# Mutating a nanobody against a Snodgrassella RHS repeat protein

The surface this nanobody covers is mostly β-strands and connecting loops, where tyrosines and leucines lie alongside an exposed glutamate. It belongs to an RHS repeat domain-containing protein from an unclassified Snodgrassella.

Target: NLTSITNAIGNSSKYQYNAAGQLIGATLPDGRQEYYNVNAAGQLQSYTDPAGHTTRYRRDQRGLVHTRIDAAGRQLGFSYDAYGRLT

Starting nanobody: QVQLVESGGGLVQAGGTLKLSCAASGSISSSRIMAWYRQAPGKQRELVASISSYGYTDYADSVKGRFTISKDNAENTLYLRMNSLKPEDTAVYYCKAIYLDPLGLPYYWGQGTQVTVSS

Backbone model:
């Protein structure tokens, strides 16, 4: 179900890409902005919502997220088995 | 894991219509953006059309008014309906799905389907 706001107003979100073609941002229908930081492999390093709150992700040597850090600095840990599955 | 498989390409005369499909092996309802890209010989891959999780669509200027992107979450399929095709639309068309789920892969590409528009 598409949002009725977009259809009624005719607004559309706009997307921003870096030189490598990776998505790094979006302009929402109300004109506010989201930001995404990605590493060279295209994996999400941070997400900044339209209110300016940034969530960051730290990854292990396999590229798997081991820590999420919210805008308040609170940390959530993740662990994985040998196949890369969350435990 | 998500696999994307494009179909519906082929040879068509200028002015014709094609509908491309991109079947996903996993759910597309959680993707942030799904998009069609194309790459003509000797050119850089370019964005053709995208559809966001908000339902918003965007199109390259060269295809506005002629192409329509849509998706069917229940069928896990992305579509591109291409009307009024021109020889300049000749390219390999790729499906891309972008997930902002940091615990999975950031994006997936299909293998591509060839569209050739003859004059």
């Amino acid at each position: 179900n598409l949002t009725s706001i977009t259809n009624a107003i005719g607004n559309s979100s706009k997307y921003q890409y870096n030189a490598a073609g990776q998505l790094i941002g979006a302009t929402l229908p109300d004109g506010r902005q989201e930001y995404y930081n990605v590493n060279a492999a295209g994996q999400l390093q941070s997400y900044t919502d339209p209110a300016g709150h940034t969530t960051r992700y730290r990854r292990d040597q396999r590229g798997l997220v081991h820590t999420r850090i919210d805008a308040a600095g609170r940390q959530l840990g993740f662990s994985y088995d040998a196949y890369g599955r969350l435990t | 894991q998500v696999q994307l498989v494009e179909s519906g390409g082929g040879l068509v005369q200028a002015g014709g219509t094609l509908k491309l499909s991109c079947a996903a092996s996993g759910s597309i309802s959680s993707s942030r953006i799904m998009a069609w890209y194309r790459q003509a010989p000797g050119k850089q891959r370019e964005l053709v059309a995208s559809i966001s999780s908000y339902g918003y669509t965007d199109y390259a200027d060269s295809v506005k008014g002629r192409f329509t992107i849509s998706k069917d979450n229940a069928e896990n399929t992305l579509y591109l309906r291409m009307n009024s095709l021109k020889p300049e639309d000749t390219a390999v068309y790729y499906c891309k799905a972008i997930y902002l789920d940091p615990l999975g892969l950031p994006y997936y590409w299909g293998q591509g389907t060839q569209v050739t528009v003859s004059s």

Initially, the binder's CDR1 and CDR2 sit around target Y15 and E34, while CDR3 reaches from target Y36 to F78. All structures and outcomes here are computed predictions, unverified by experiment.

## L103->V

The binder bearing L103->V is predicted to stick less well than the starting sequence, our first working design. In CDR3, L103 rests against target V65 and F78. Valine may be too short to reach them, though the model cannot place this variant reliably.

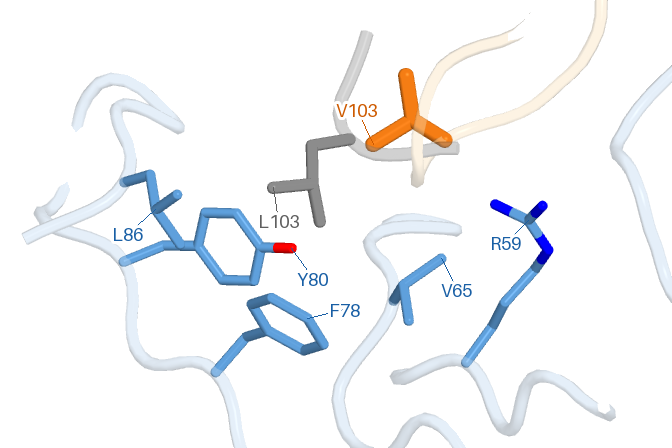
L103->V near target V65 and F78, with the old side chain gray, the new one orange and target residues blue. The close-ups each come from a single predicted structure, whose polar contacts are dashed; some don't hold up in repeat predictions, and the text doesn't count them.

## L100->F

L100->F presumably makes the binder inferior to the working design. L100, also in CDR3, lies against target Y36. With phenylalanine no dependable complex emerges, so perhaps this version of the loop cannot accommodate the ring.

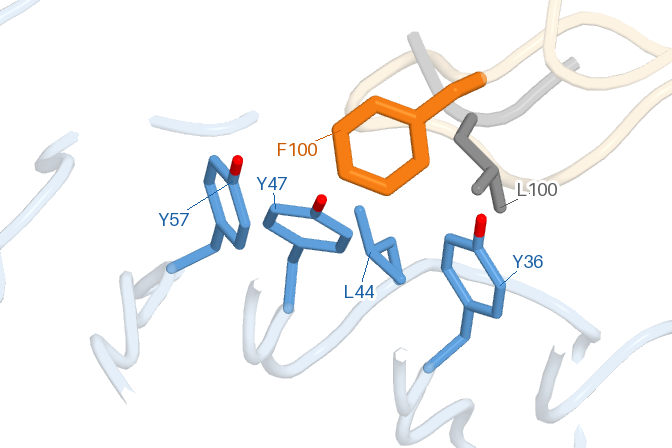
L100->F beside target Y36, L44 and Y47.

## D58->E

For D58->E, predicted binding is essentially unchanged. The CDR2 aspartate has no lasting partner, and the longer glutamate hydrogen-bonds to target S12 without evident benefit. D58 stays.

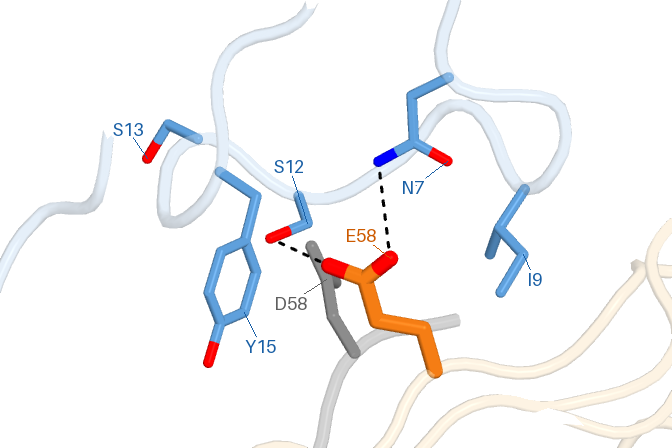
D58->E near target S12, S13 and Y15.

## L100->F + P102->L

The L100->F + P102->L variant is modelled as roughly equivalent to the working design and is not kept. P102 originally touches target L44 and Y57, with a backbone hydrogen bond to target R59. The binder now shifts: L102 meets target R68, L76 and F78, and F100 covers target Y36, L44 and Y47. Binder L105 and Y107 gain contacts while L103 and P106 lose some, apparently an even trade.

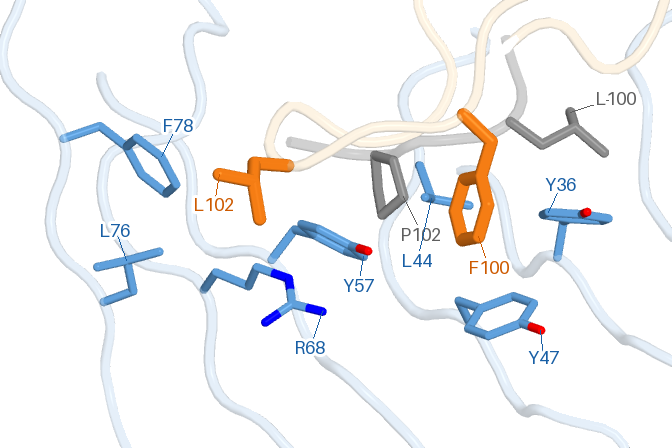
L100->F + P102->L near target Y36, Y47 and R68, with the old binder superposed on the new placement.

## S52->D

The predicted effect of S52->D on binding is negligible, so serine stays. Both CDR2 side chains lean on target Y15 and hydrogen-bond to it. Aspartate adds a bond to target S13, and the binder moves, with no net gain.

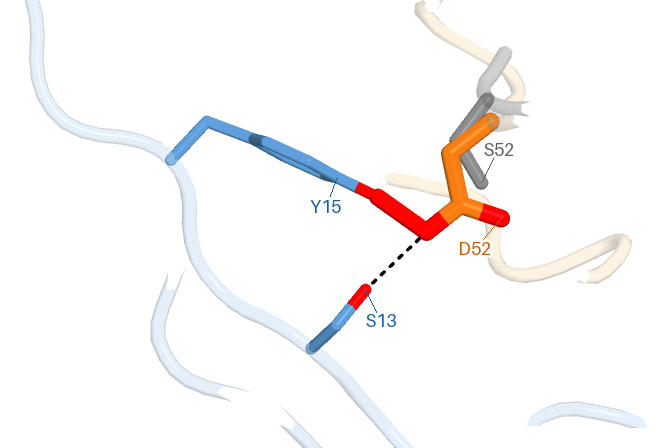
S52->D beside target S13 and Y15.

## R32->K + P102->L

With R32->K + P102->L, the complex is predicted to be tighter, and this becomes the working design. In CDR1, lysine preserves the salt bridge to target E34. L102 exchanges proline's contacts for target R68 as the binder resettles. L100 moves from target Y36 to Y47, P106 leaves target G42, and L105 gains target L23 and Y36. That hydrophobic burial may help, but neither mutation can be credited alone.

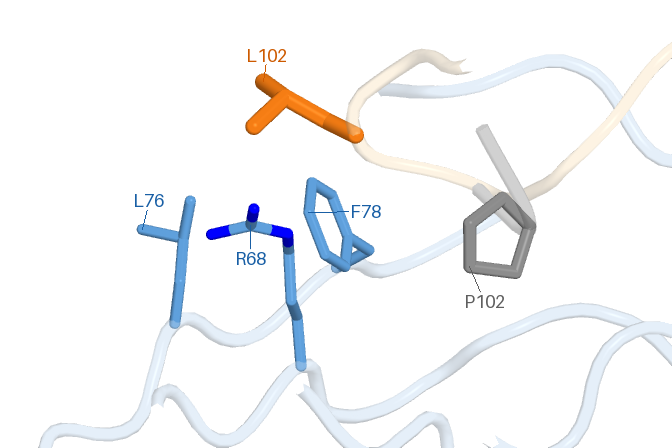
P102->L near target R68, L76 and F78, with the old binder superposed on the new placement.

## L100->A + L105->F

The binder bearing L100->A + L105->F is expected to stick far less well than the working design, and has no trustworthy placement. Alanine probably cannot reach target Y47 as L100 does, while phenylalanine may crowd the seat of L105 among target L23, Y36 and L44. Either could be responsible.

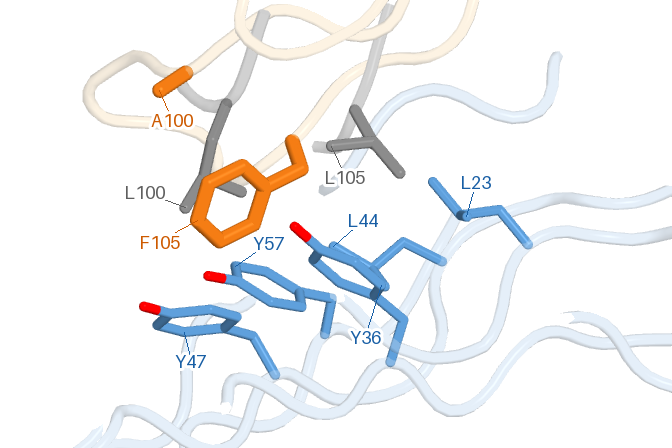
L100->A + L105->F among target L23, Y36, L44 and Y47.

## Y54->K + D58->T

Y54->K + D58->T makes predicted binding far inferior, leaving the complex uncertain. In CDR2, Y54 lies against target L28, P29 and E34 and hydrogen-bonds to that glutamate, whereas D58 only grazes target S12. Losing the ring seems the likelier cause, although the mutations are not separated.

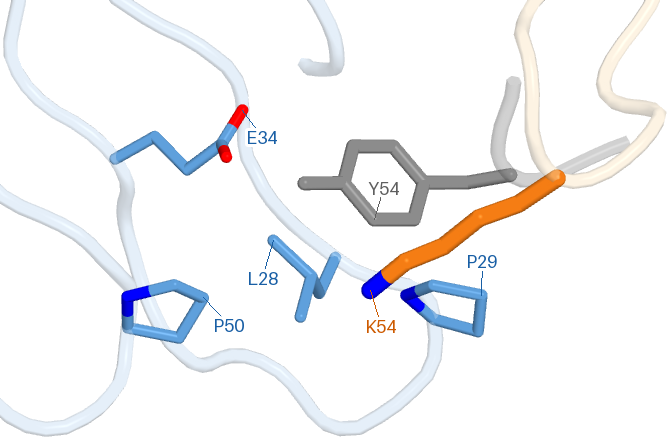
Y54->K near target L28, P29 and E34, with the variant superposed on the earlier placement.

## Y56->I + Y107->N

For Y56->I + Y107->N, computed binding is greatly weakened, and no clear arrangement emerges. Y56 in CDR2 contacts target K14, L28 and P29 and hydrogen-bonds to the target backbone at T27 and L28. Y107 in CDR3 bonds to the backbone of target L23. Isoleucine lacks the hydroxyl and asparagine the reach, so both may contribute.

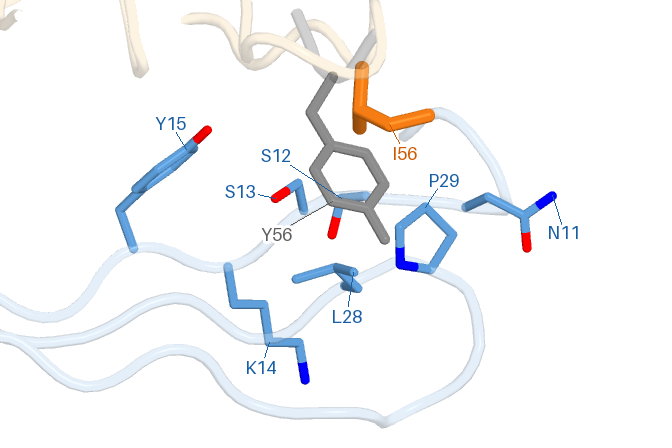
Y56->I near target K14, L28 and P29.

## S52->D on the K32, L102 background

The S52->D variant is now a stronger predicted binder than the working design and is carried forward. Aspartate again keeps the interactions with target Y15 and adds a hydrogen bond to target S13, a natural partner for a carboxylate. These contacts match the earlier attempt, so they do not explain the different outcome.

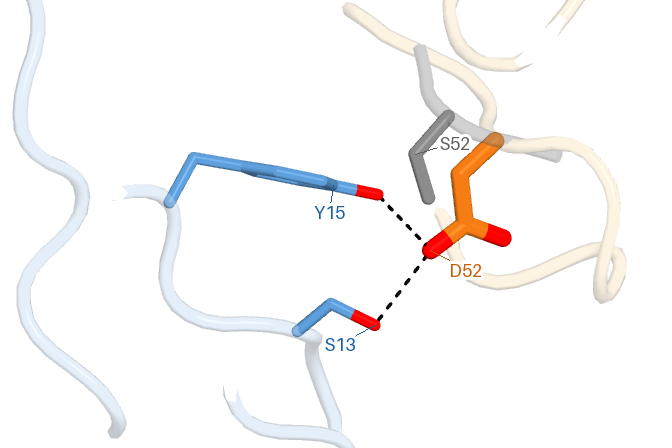
S52->D with target S13 and Y15.

## S31->A + I33->V

S31->A + I33->V reduces modelled binding. In CDR1, position 31 has no regular partner either way. Valine keeps target Y15 but loses the isoleucine's contact with target L23, plausibly because it is a carbon shorter. Elsewhere, Y107 gains target Q22 and Y54 stops resting on target E34, so the cause is not isolated.

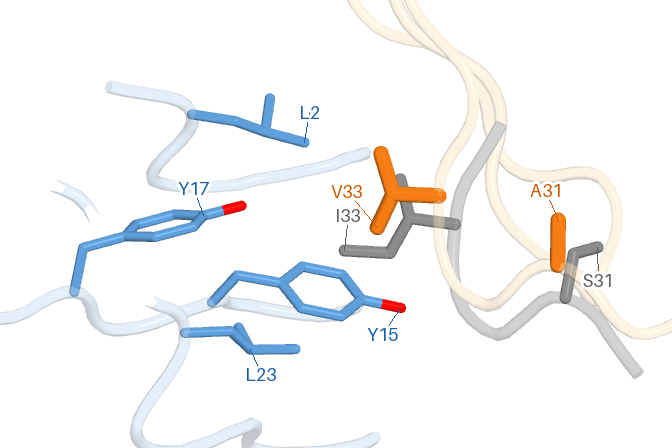
S31->A + I33->V near target Y15, Y17 and L23.

## D58->E on the D52 background

With D58->E, the complex is predicted to be looser than with the working design. Aspartate skims target S12, and glutamate merely brushes target I5, T6, S12 and S13. It may bring charge to the surface without a compensating hydrogen bond.

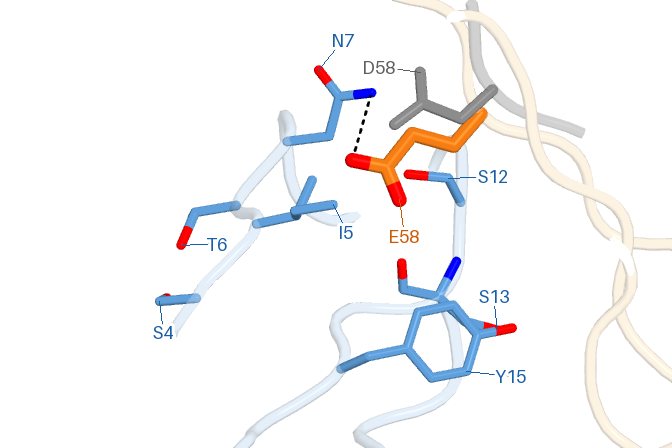
D58->E near target I5, T6, S12 and S13.

## L100->F + P106->A

The binder bearing L100->F + P106->A is predicted to stick better and becomes the working design. F100 spans target Y36 and Y47, where leucine reaches only Y47. K32 gains target L23 and a hydrogen bond to target Y36, and binder K96 bonds to the backbone of target G21, although Y54 lets go of target L28 and E34. Neither residue at binder position 106 holds the target, but removing proline might let CDR3 seat the ring. The credit belongs to the pair.

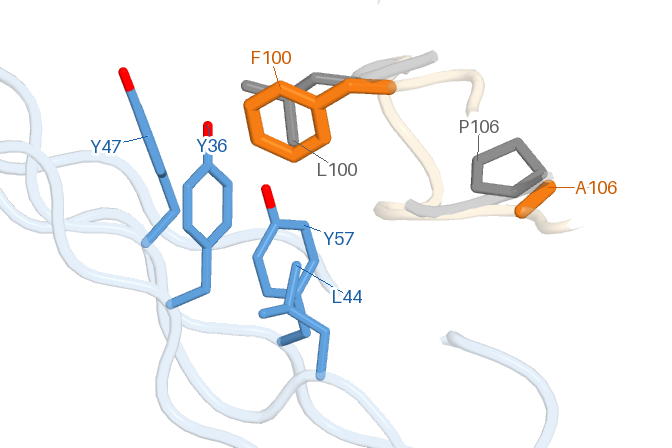
L100->F + P106->A with target Y36, L44 and Y47.

## L105->P

L105->P presumably makes the binder far inferior to the working design. Leucine nestles among target L23, Y36 and L44. Proline likely leaves that space underfilled and constrains CDR3, though the variant cannot be positioned with confidence.

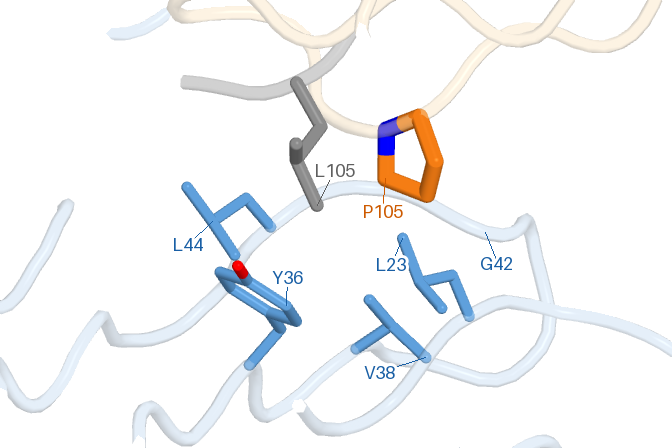
L105->P among target L23, Y36 and L44.

## L102->W + Y107->M

For L102->W + Y107->M, the prediction is much weaker binding, with no reliable geometry. L102 lies along target R68, where tryptophan may be too bulky. Y107 touches target Q22 and hydrogen-bonds to the backbone of target L23, a role methionine may fill poorly.

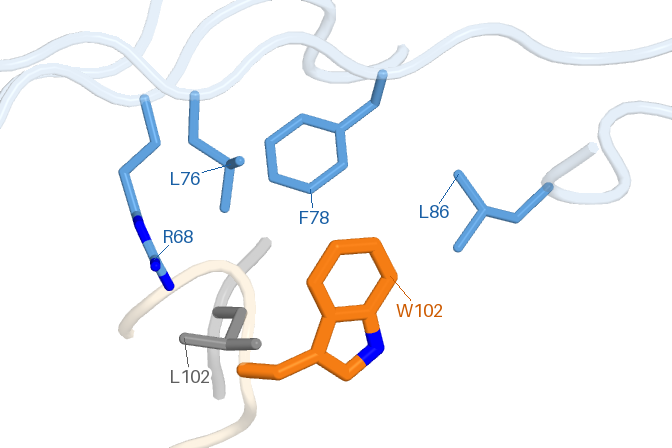
L102->W near target R68, L76 and F78.

## L105->I

The L105->I variant, set against the working design, is a weaker predicted binder. Isoleucine retains target L23 and L44 but misses target Y36, and K32 loses its hold on target L23 and Y36. New contacts from binder Y54 and F100 do not compensate. Since these side chains are isomers, shape appears to matter here.

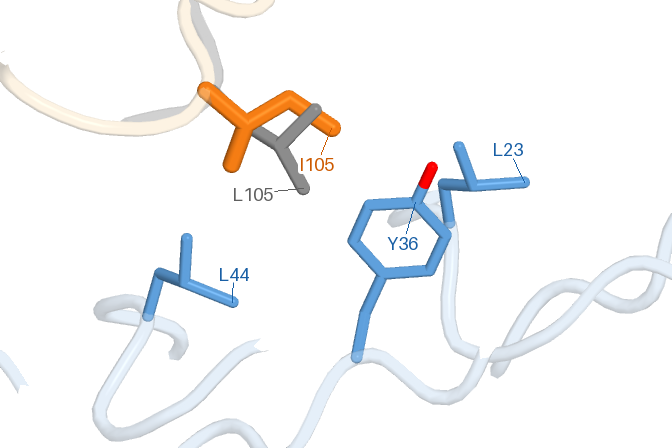
L105->I beside target L23, Y36 and L44.

## D58->E on the F100, A106 background

Here D58->E improves predicted binding and is kept. Where aspartate has no consistent contact, glutamate lies against target K14 and hydrogen-bonds to the backbone of target Y15. I33 also gains target L23, and Y56 gains target S13. The extra methylene seems useful only when the rest of the binder presents it to this stretch of strand.

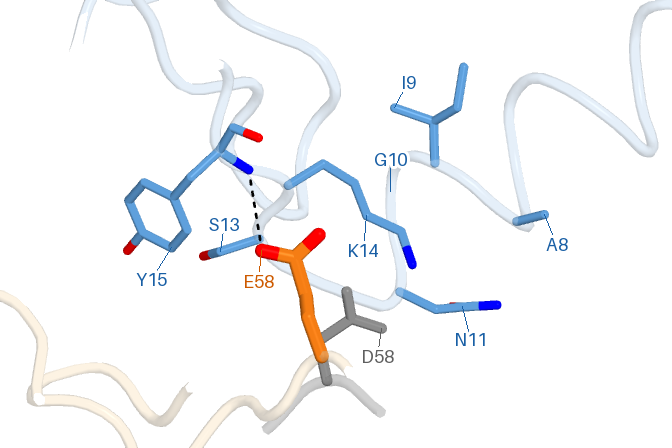
D58->E near target S13, K14 and Y15.

## R32->K + S52->D + D58->E + L100->F + P102->L + P106->A

The best design carries these mutations and is predicted to bind far better than the start, with a confidently modelled interface.

Final nanobody: QVQLVESGGGLVQAGGTLKLSCAASGSISSSKIMAWYRQAPGKQRELVASIDSYGYTEYADSVKGRFTISKDNAENTLYLRMNSLKPEDTAVYYCKAIYFDLLGLAYYWGQGTQVTVSS

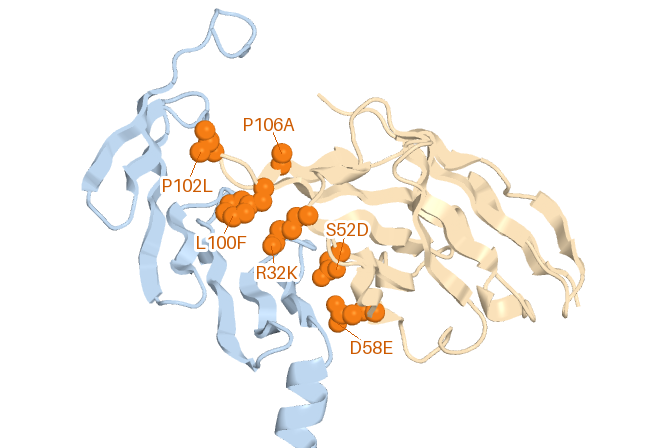
The final complex, with the target pale blue, the binder pale orange and the side chains that differ from the start as orange spheres.

The predictions favor a hydrophobic CDR3 fitted closely to the target's strands. Binder position 105 wants leucine among target L23, Y36 and L44. Leucines at 102 and 103 cover the region around target F78, and F100 suits target Y36 and Y47 when accompanied by binder L102 and A106. Binder K96 and Y107 add hydrogen bonds to the target backbone at G21 and L23.

In CDR1 and CDR2, they favor a positive charge at 32 facing target E34, isoleucine at 33 spanning target Y15 and L23, tyrosine at 56 against target P29, and carboxylates at 52 and 58 along target S13 to Y15. The value of those acids depends on the surrounding design.

The predictions argue against proline or isoleucine at binder position 105 and valine at 103. Less certainly, since these mutations come in pairs, they also disfavor replacing binder Y54, Y56 or Y107, shrinking positions 33 or 100, and putting large aromatics at 102 or 105.